# Reading a Nanobody Interface on a VapC Toxin, Loop by Loop

The target is a type II toxin-antitoxin system VapC family toxin from Arcicella; toxins of this family typically act by cutting RNA. The binder is a nanobody, a single antibody domain that reaches its target mainly through three loops, CDR1, CDR2 and CDR3. Residues in both chains are numbered sequentially from the first one shown.

Target sequence: MLYFDTDVLINYQFNQNQISHNKAIQIYEQAIKSRAFFTSLLTLQEFSYVAHRIGCPESDIEIMVQDFMLAKPVAYTSTDFIRGIQLAKLIGFQNINDCLHTAIAEHNGCTEIYTFNKSDFQKLQRFTKVKISIL

Starting binder sequence: QVQLQESGGGLVQAGGSLRLSCAASGSDRTFFLMTWYRQAPGKQREWVATMGFMGLKEYASSVEGRFTLSRDNAKNTVYLQMNSLKPEDTAVYYCNLKARSKSYWGQGTQVTVSS

Predicted structure:
Amino acid sequence: MLYFDTDVLINYQFNQNQISHNKAIQIYEQAIKSRAFFTSLLTLQEFSYVAHRIGCPESDIEIMVQDFMLAKPVAYTSTDFIRGIQLAKLIGFQNINDCLHTAIAEHNGCTEIYTFNKSDFQKLQRFTKVKISIL
Amino acid sequence: QVQLQESGGGLVQAGGSLRLSCAASGSDRTFFLMTWYRQAPGKQREWVATMGFMGLKEYASSVEGRFTLSRDNAKNTVYLQMNSLKPEDTAVYYCNLKARSKSYWGQGTQVTVSS
């Protein structure tokens, strides 16, 4: 399973940068075809907030979230949270959500995390067996 | 105003195949969910499968592996490919589109599977 973080789903849904948008479409559609798309409720929580800030109408946010719910996104556990804290001790608590994304991906046996956020996720690669792919 | 046109129903022998279509007109190409339901005589309407505009799909356990959703974005149409049909699949099949906090229904198409 391929773990998609928030900024990949945002770039897929919203064309804020044409290059990133096209790459997000390519990666997402390939993951759907191979039935490898994976995400979490943490991602959908962040997606909802970012979509609101972009100015997306509330009814559109609702239907987009309902669409992503078809993938049965996981909730994180107390074990995931403890692991996330341990990662944050290593790379900084300013990145706690990225640490939680990584912990969730580890717990659910994801082989890879996709992100556009190099500065936050690059530090995590040396502390996890999950491949972090900066798009 | 969104209008849904179902088609592709009919009579088929057990083990056969049908492809249902649900075409949406009168809507812009925005965010939506397209869901198939079915209702056999004397029974409650039952969920069959849902497809989102982002290509994600979910199937009822009774049809998984036999039914496949697909879509043609140019035609605003979602398809339900029904293979290995059983007499228990006999029902009126309805498509539902949920968009912009509104829900729209087609009139249904009859599927009859003879033993």

The structures and the binding effects described here all come from a structure prediction model; none has been tested in a laboratory.

In the starting model, CDR2 does much of the work. The binder's Leu56 sits among the target's Ile32, Phe37, Phe68, Leu70 and Ala71, a largely greasy patch. Next to it, the binder's Met54 touches the target's Tyr12, Tyr28, Asp67 and Phe68, while its backbone hydrogen-bonds to Tyr28 and Asp67. Phe53 also makes a backbone hydrogen bond to Asp67, and Glu58 forms a salt bridge with the target's Lys72. From CDR1, Phe31 and Leu33 lie along the target helix that carries Asp60, Ile63, Met64 and Asp67. CDR3 contributes Lys98, which touches Ile63 and hydrogen-bonds to Gln66.

## The greasy patch beneath CDR2

Leucine and isoleucine have the same atoms in different arrangements. Does the patch notice the difference in Leu56Ile?

Result: Predicted affinity is much lower, and the template stays as it was. Leu56 touches five target residues, but the model finds no dependable placement for the isoleucine version, so its new contacts cannot be read. Since size and greasiness are matched, the likely issue is shape: isoleucine branches closer to the backbone.

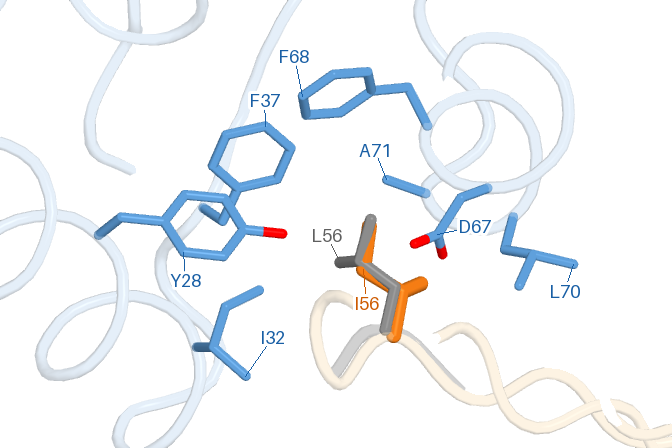
Leu56Ile, with the old side chain in gray, the new one in orange and target residues including Ile32, Phe37, Phe68 and Leu70 in blue. Only one of the repeated predictions is pictured each time, with dashes for its possible hydrogen bonds; the text goes by what most predictions agree on, which may be fewer bonds.

What happens if CDR2 becomes more polar through Phe53His/Met54Tyr/Leu56Asn?

Result: The combination is expected to hurt binding badly, so the template is unchanged. Three neighboring residues that touch the target change together, and the complex is no longer placed with confidence. Asparagine is polar where Leu56 met mostly greasy side chains, which may contribute, but this round cannot divide the blame.

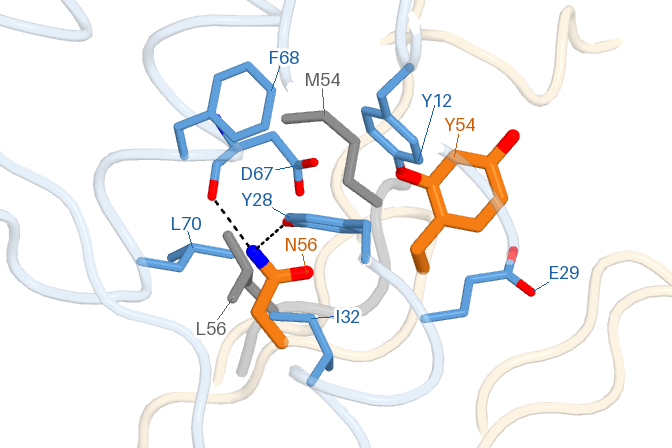
Met54Tyr and Leu56Asn beside the target's Tyr12, Tyr28, Ile32, Asp67, Phe68 and Leu70.

Could a large aromatic ring with a polar tip fill the same patch, as in Leu56Tyr?

Result: Predicted affinity falls by a large margin; the template keeps Leu56. The model again gives no trustworthy position for the altered binder, so leucine's contacts with Ile32, Phe37, Phe68, Leu70 and Ala71 have no readable replacement. Tyrosine is bulkier and carries a hydroxyl, and either feature may suit this patch poorly.

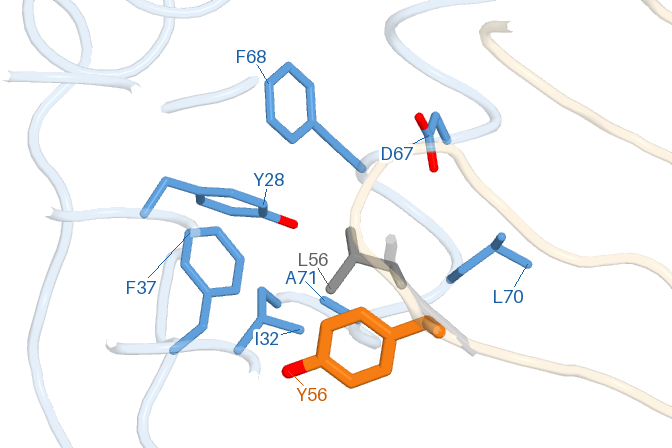
Leu56Tyr among the target's Tyr28, Ile32, Phe37, Phe68, Leu70 and Ala71.

## CDR1 along the target helix

Next come two aromatic exchanges in CDR1 and the loss of a small side chain in CDR3: Phe31Tyr/Phe32Trp/Ser101Gly. How does the helix receive them?

Result: Predicted affinity is higher, and all three replacements enter the template. Tyr31 touches the target's Asp60, Ile63 and Met64, just as Phe31 did. Trp32 still only grazes Ile63 and Asp67, and Gly101 stays at the margin of Ser59. Elsewhere, the binder's Met54 gains contact with Met64, while Leu33 loses Ile63 and Phe53 loses its side-chain contact with Asp67. This mixed exchange does not explain the gain, nor does it show which replacement matters.

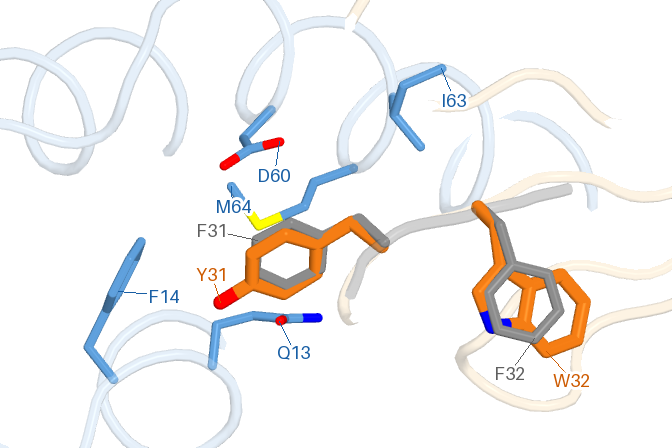
Phe31Tyr and Phe32Trp facing the target's Gln13, Phe14, Asp60, Ile63 and Met64.

## CDR1, CDR2 and CDR3 together

Leu33Tyr/Leu56Phe/Arg100Glu alters all three loops. Can they adapt at once?

Result: The trio is expected to hurt strongly, and the template does not move. Before the change, Leu33 touches the target's Gln66 and Asp67, Leu56 fills the greasy patch, and Arg100 skims Ser59, Asp60 and Ile63. Afterward, no reliable arrangement emerges. Glutamate brings negative charge near the target's Asp60, a possible source of repulsion, though its share cannot be separated from the other two.

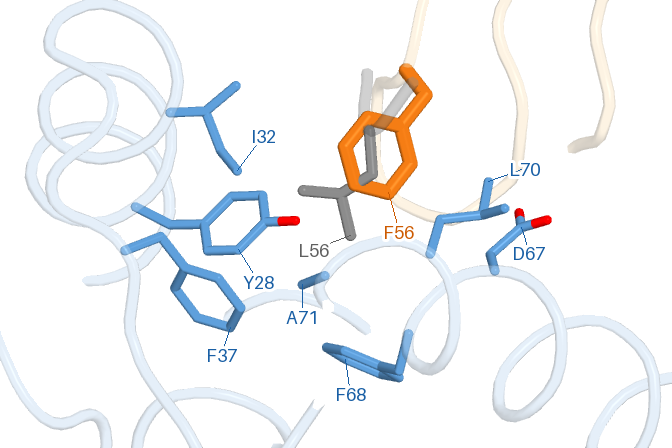
Leu56Phe, the CDR2 part of the trio, near the target's Ile32, Phe37, Phe68, Leu70 and Ala71.

If bulk is a concern at position 56, is the smaller side chain of Leu56Val a better match?

Result: Predicted affinity decreases greatly, so leucine remains in the template. Valine is greasy, yet the model does not settle on a confident complex from which to read its contacts. Being shorter than leucine, it may fill the space between Ile32, Phe37, Phe68, Leu70 and Ala71 less completely.

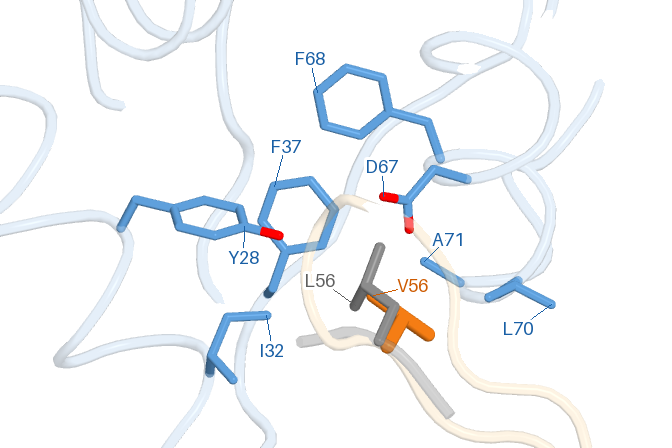
Leu56Val laid onto the earlier design's pose, with the target's Ile32, Phe37, Phe68, Leu70 and Ala71.

## The tip of CDR2, between Tyr28 and Asp67

In the current template, Met54 touches the target's Tyr12, Gln13, Tyr28, Met64, Asp67 and Phe68. Does an aromatic ring serve better there, as in Met54Phe?

Result: Predicted affinity is essentially unchanged, and the template keeps methionine. Phe54 touches the same six residues and preserves both backbone hydrogen bonds, to Tyr28 and Asp67. The binder's Tyr31 also gains a hydrogen bond to Gln13, without a clear predicted benefit. One large greasy side chain seems able to stand in for the other.

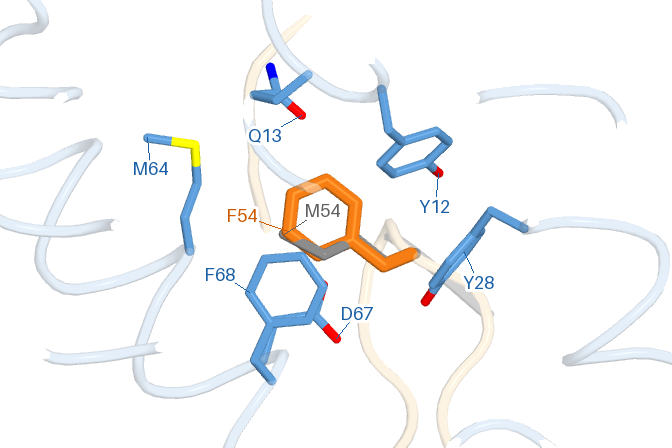
Met54Phe beside the target's Tyr12, Gln13, Tyr28, Met64, Asp67 and Phe68.

Met54Ala asks the reverse: how much of that side chain is needed?

Result: Predicted affinity rises, and Ala54 joins the template. The side chain now reaches only Tyr28 and Phe68, giving up contact with Tyr12, Gln13, Met64 and Asp67. Both backbone hydrogen bonds survive. Lost contacts cannot themselves explain a gain; a cautious inference is that the backbone's position matters more here than side-chain bulk.

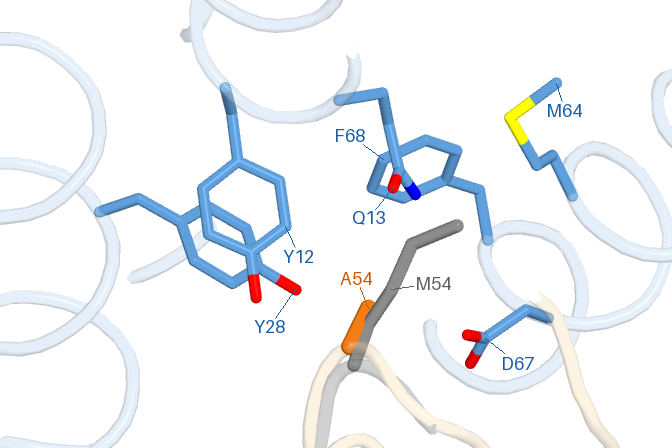
Met54Ala near the target's Tyr12, Gln13, Tyr28, Met64, Asp67 and Phe68.

Can smaller polar side chains take over in Tyr31Asn/Phe53Ser/Lys57Thr?

Result: The set is expected to hurt, and the template stays put. Tyr31 had hydrogen-bonded to the backbone of the target's Gln13 and touched Gln13, Asp60 and Met64. Asn31 still hydrogen-bonds to Gln13 but otherwise touches only Met64. Ser53 retains the backbone bond to Asp67, and Thr57, like Lys57, merely skims Leu70. A salt bridge between the binder's Arg71 and the target's Glu29 also disappears. Asparagine's smaller reach may matter, but the three replacements are not separated.

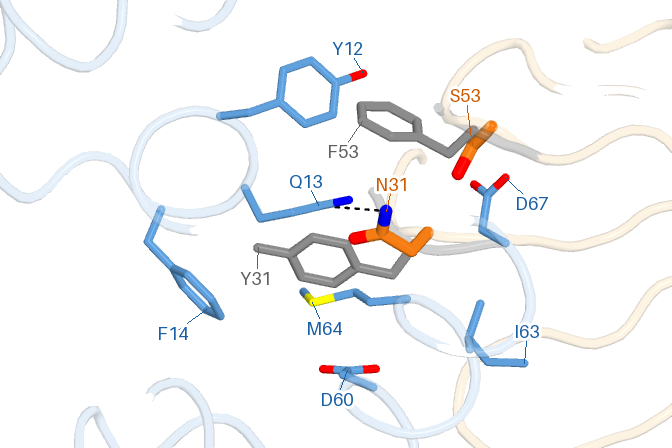
Tyr31Asn and Phe53Ser near the target's Tyr12, Gln13, Asp60, Met64 and Asp67.

Phe53 now meets the target through its backbone bond to Asp67. Does adding a hydroxyl to its ring, with Phe53Tyr, give the side chain a role?

Result: Predicted affinity is lower, leaving Phe53 in the template. Tyr53 keeps the backbone bond but gains no listed side-chain contact. Around it, Tyr31 trades its contacts with Gln13 for a hydrogen bond to Asp60 and contact with Ile63, which Lys98 now touches too. Ala54 loses its backbone bond to Tyr28. That last loss may contribute to the decline.

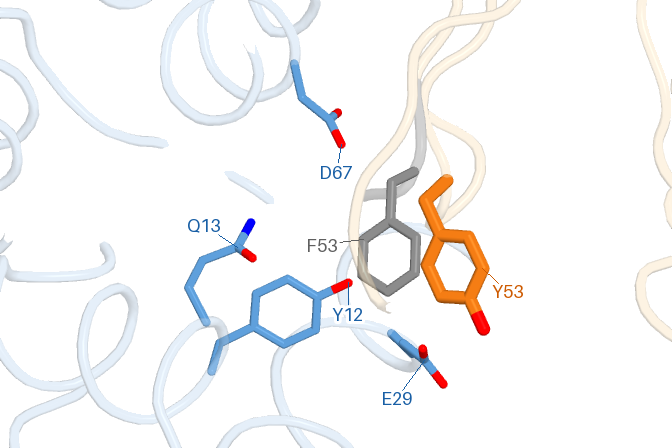
Phe53Tyr beside the target's Tyr12, Gln13, Glu29 and Asp67.

Gly52 only brushes the target's Asp67 and Leu70. Is there room for a long, positively charged side chain, as in Gly52Lys?

Result: Predicted affinity drops sharply, and glycine stays in the template. The lysine version has no dependable placement, so there is no evidence that its charge reaches Asp67. Glycine has no side chain beyond a hydrogen, so the added bulk may simply be hard to accommodate.

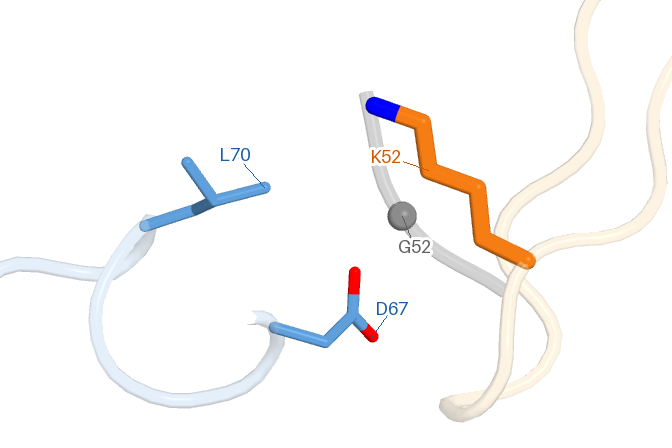
Gly52Lys near the target's Asp67 and Leu70.

Leu56Phe appeared earlier as one of three replacements. What does it do alone?

Result: It is expected to hurt greatly, so the template retains Leu56. This time the complex is readable: Phe56 keeps all five of leucine's contacts and adds the target's Tyr28, while the binder's Thr50 loses Leu70. More contact does not bring stronger predicted binding. The larger ring may fit at a cost that a contact list cannot show.

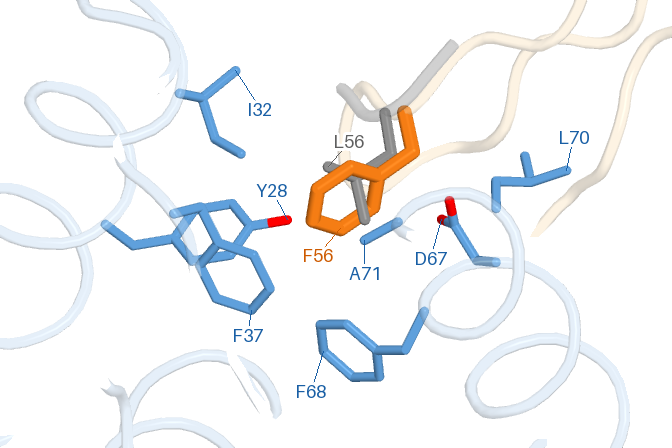
Leu56Phe among the target's Tyr28, Ile32, Phe37, Phe68, Leu70 and Ala71.

Ala54 is small and bonds through its backbone. Can another compact residue replace it, in Ala54Pro?

Result: Predicted affinity falls far below the template's, and alanine remains. The backbone bonds to Tyr28 and Asp67, along with contacts to Tyr28 and Phe68, give way to an uncertain arrangement. Proline's ring restricts the backbone, which plausibly disturbs a loop that depends on backbone hydrogen bonds.

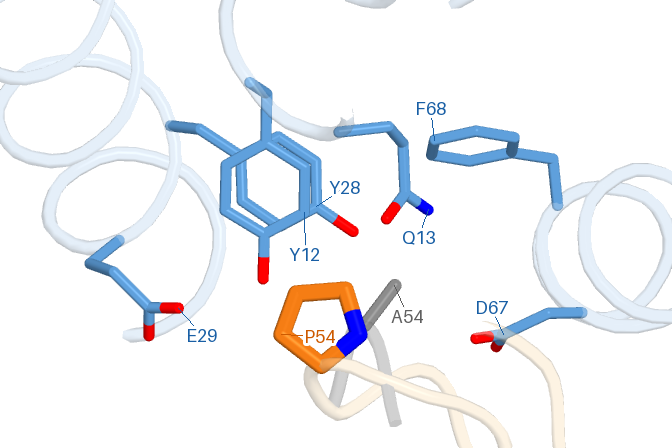
Ala54Pro laid onto the earlier design's pose, near the target's Tyr12, Gln13, Tyr28, Asp67 and Phe68.

Phe53Ser was also seen earlier in company. How does it behave with Tyr31 and Lys57 left intact?

Result: On its own, it is expected to help, and Ser53 enters the template. The backbone bond to Asp67 remains, and the serine side chain adds a hydrogen bond to the same target residue. Tyr31 gains contact with Ile63 and Glu58 with Lys72, although the Arg71–Glu29 salt bridge is lost. A small polar side chain beside a charged aspartate is a plausible source of the gain.

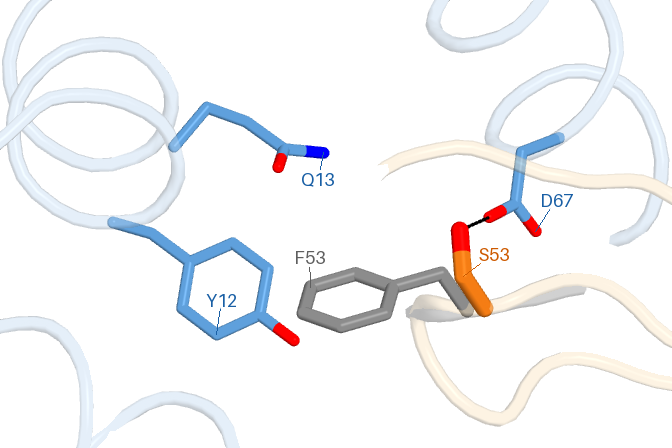
Phe53Ser beside the target's Tyr12, Gln13 and Asp67.

## The margins: Lys72, Glu29 and Ser59

The binder's Glu58 touches the target's oppositely charged Lys72. How much does that matter in Glu58Ser?

Result: Predicted affinity is about the same, so the template keeps glutamate. Ser58 leaves Lys72 and touches Leu70 instead. The similar outcome suggests that a negative charge at this position is not essential in this template.

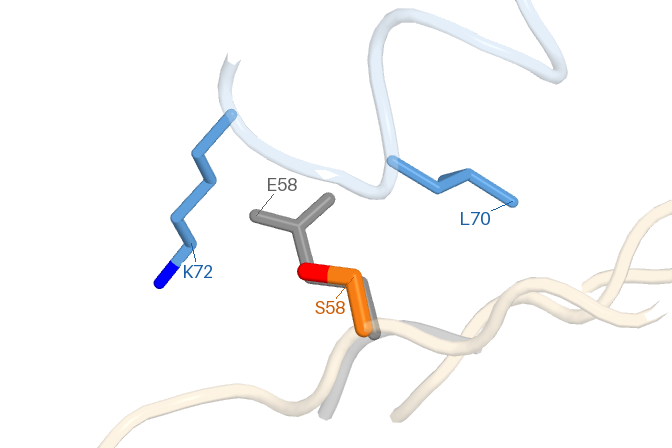
Glu58Ser near the target's Leu70 and Lys72.

Can charge be rearranged around the edge with Thr30Lys/Lys57Thr/Lys102Glu?

Result: Predicted affinity is far lower, and none of the three is carried forward. Lys30 comes only marginally near the target's Glu29, while positions 57 and 102 have no lasting contact after replacement. The larger changes are nearby: Tyr31 loses its bond to the Gln13 backbone and its contacts with Asp60 and Ile63. Trp32 gains Ile63 and Met64, and Ser53 gains a hydrogen bond to Tyr12. Losing Tyr31's anchoring may hurt, but no single replacement can be held responsible.

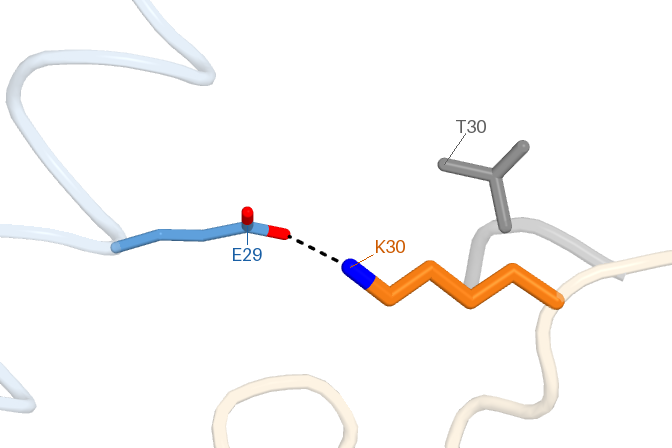
Thr30Lys near the target's Glu29, with the old binder laid onto the new pose.

Gly101 lies at the margin of the target's Ser59. Does a longer polar side chain make better use of that spot, as in Gly101Gln?

Result: Predicted affinity decreases, and glycine stays in the template. Gln101 makes fuller contact with Ser59, so touching more of the target is again no guarantee of improvement. Its extra size may be poorly accommodated at this edge.

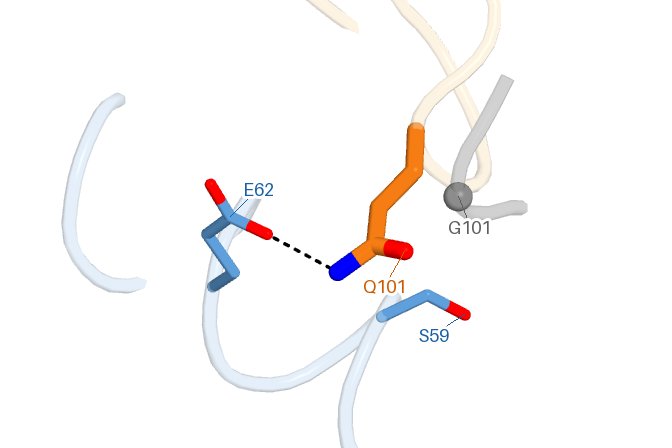
Gly101Gln near the target's Ser59 and Glu62.

## The finished interface

The best design overall carries Phe31Tyr/Phe32Trp/Phe53Ser/Met54Ala/Ser101Gly relative to the start. Its predicted affinity is much higher than the starting design's, and its modelled interface is confident.

Final binder sequence: QVQLQESGGGLVQAGGSLRLSCAASGSDRTYWLMTWYRQAPGKQREWVATMGSAGLKEYASSVEGRFTLSRDNAKNTVYLQMNSLKPEDTAVYYCNLKARGKSYWGQGTQVTVSS

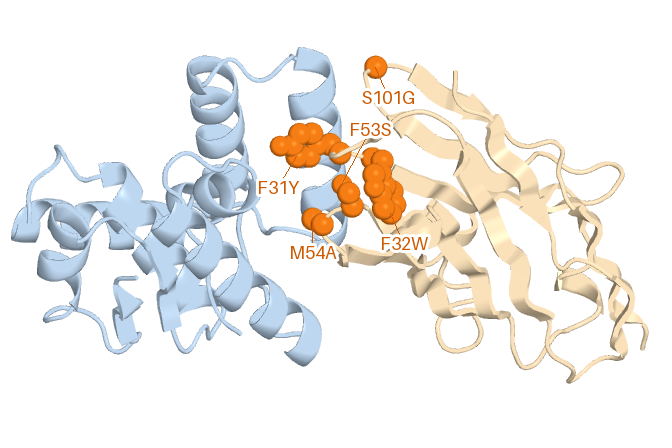
The whole final complex, with the target in pale blue, the binder in pale orange and the side chains that differ from the start as orange spheres.

## What this target wants from a binder

The predictions favor a precise greasy anchor at binder position 56. Leucine fits among the target's Ile32, Phe37, Phe68, Leu70 and Ala71; isoleucine, valine, tyrosine and phenylalanine each fare much worse alone. Asparagine also fails, though only in a combination.

At the tip of CDR2, they favor small side chains and an intact backbone. Alanine at 54 outperforms methionine and phenylalanine while holding Tyr28 and Asp67 through its backbone; proline is best avoided. Serine at 53 suits Asp67 better than phenylalanine or tyrosine. Glycine at 52 is preferred over lysine.

Along CDR1, Tyr31 links Gln13 with Asp60, Ile63 and Met64, and Leu33 lies against Ile63, Gln66 and Asp67. Both are reasonable to keep, but their replacements were tried only in groups, so the preference is less certain. The same doubt covers Trp32.

At the margins, glycine at 101 is favored over glutamine, while its advantage over serine is unproven. Position 58 accepts either glutamate or serine. The broader lesson is that adding contacts is not enough: the predictions reward leucine's particular shape in the greasy patch, and small residues where CDR2's backbone meets the target.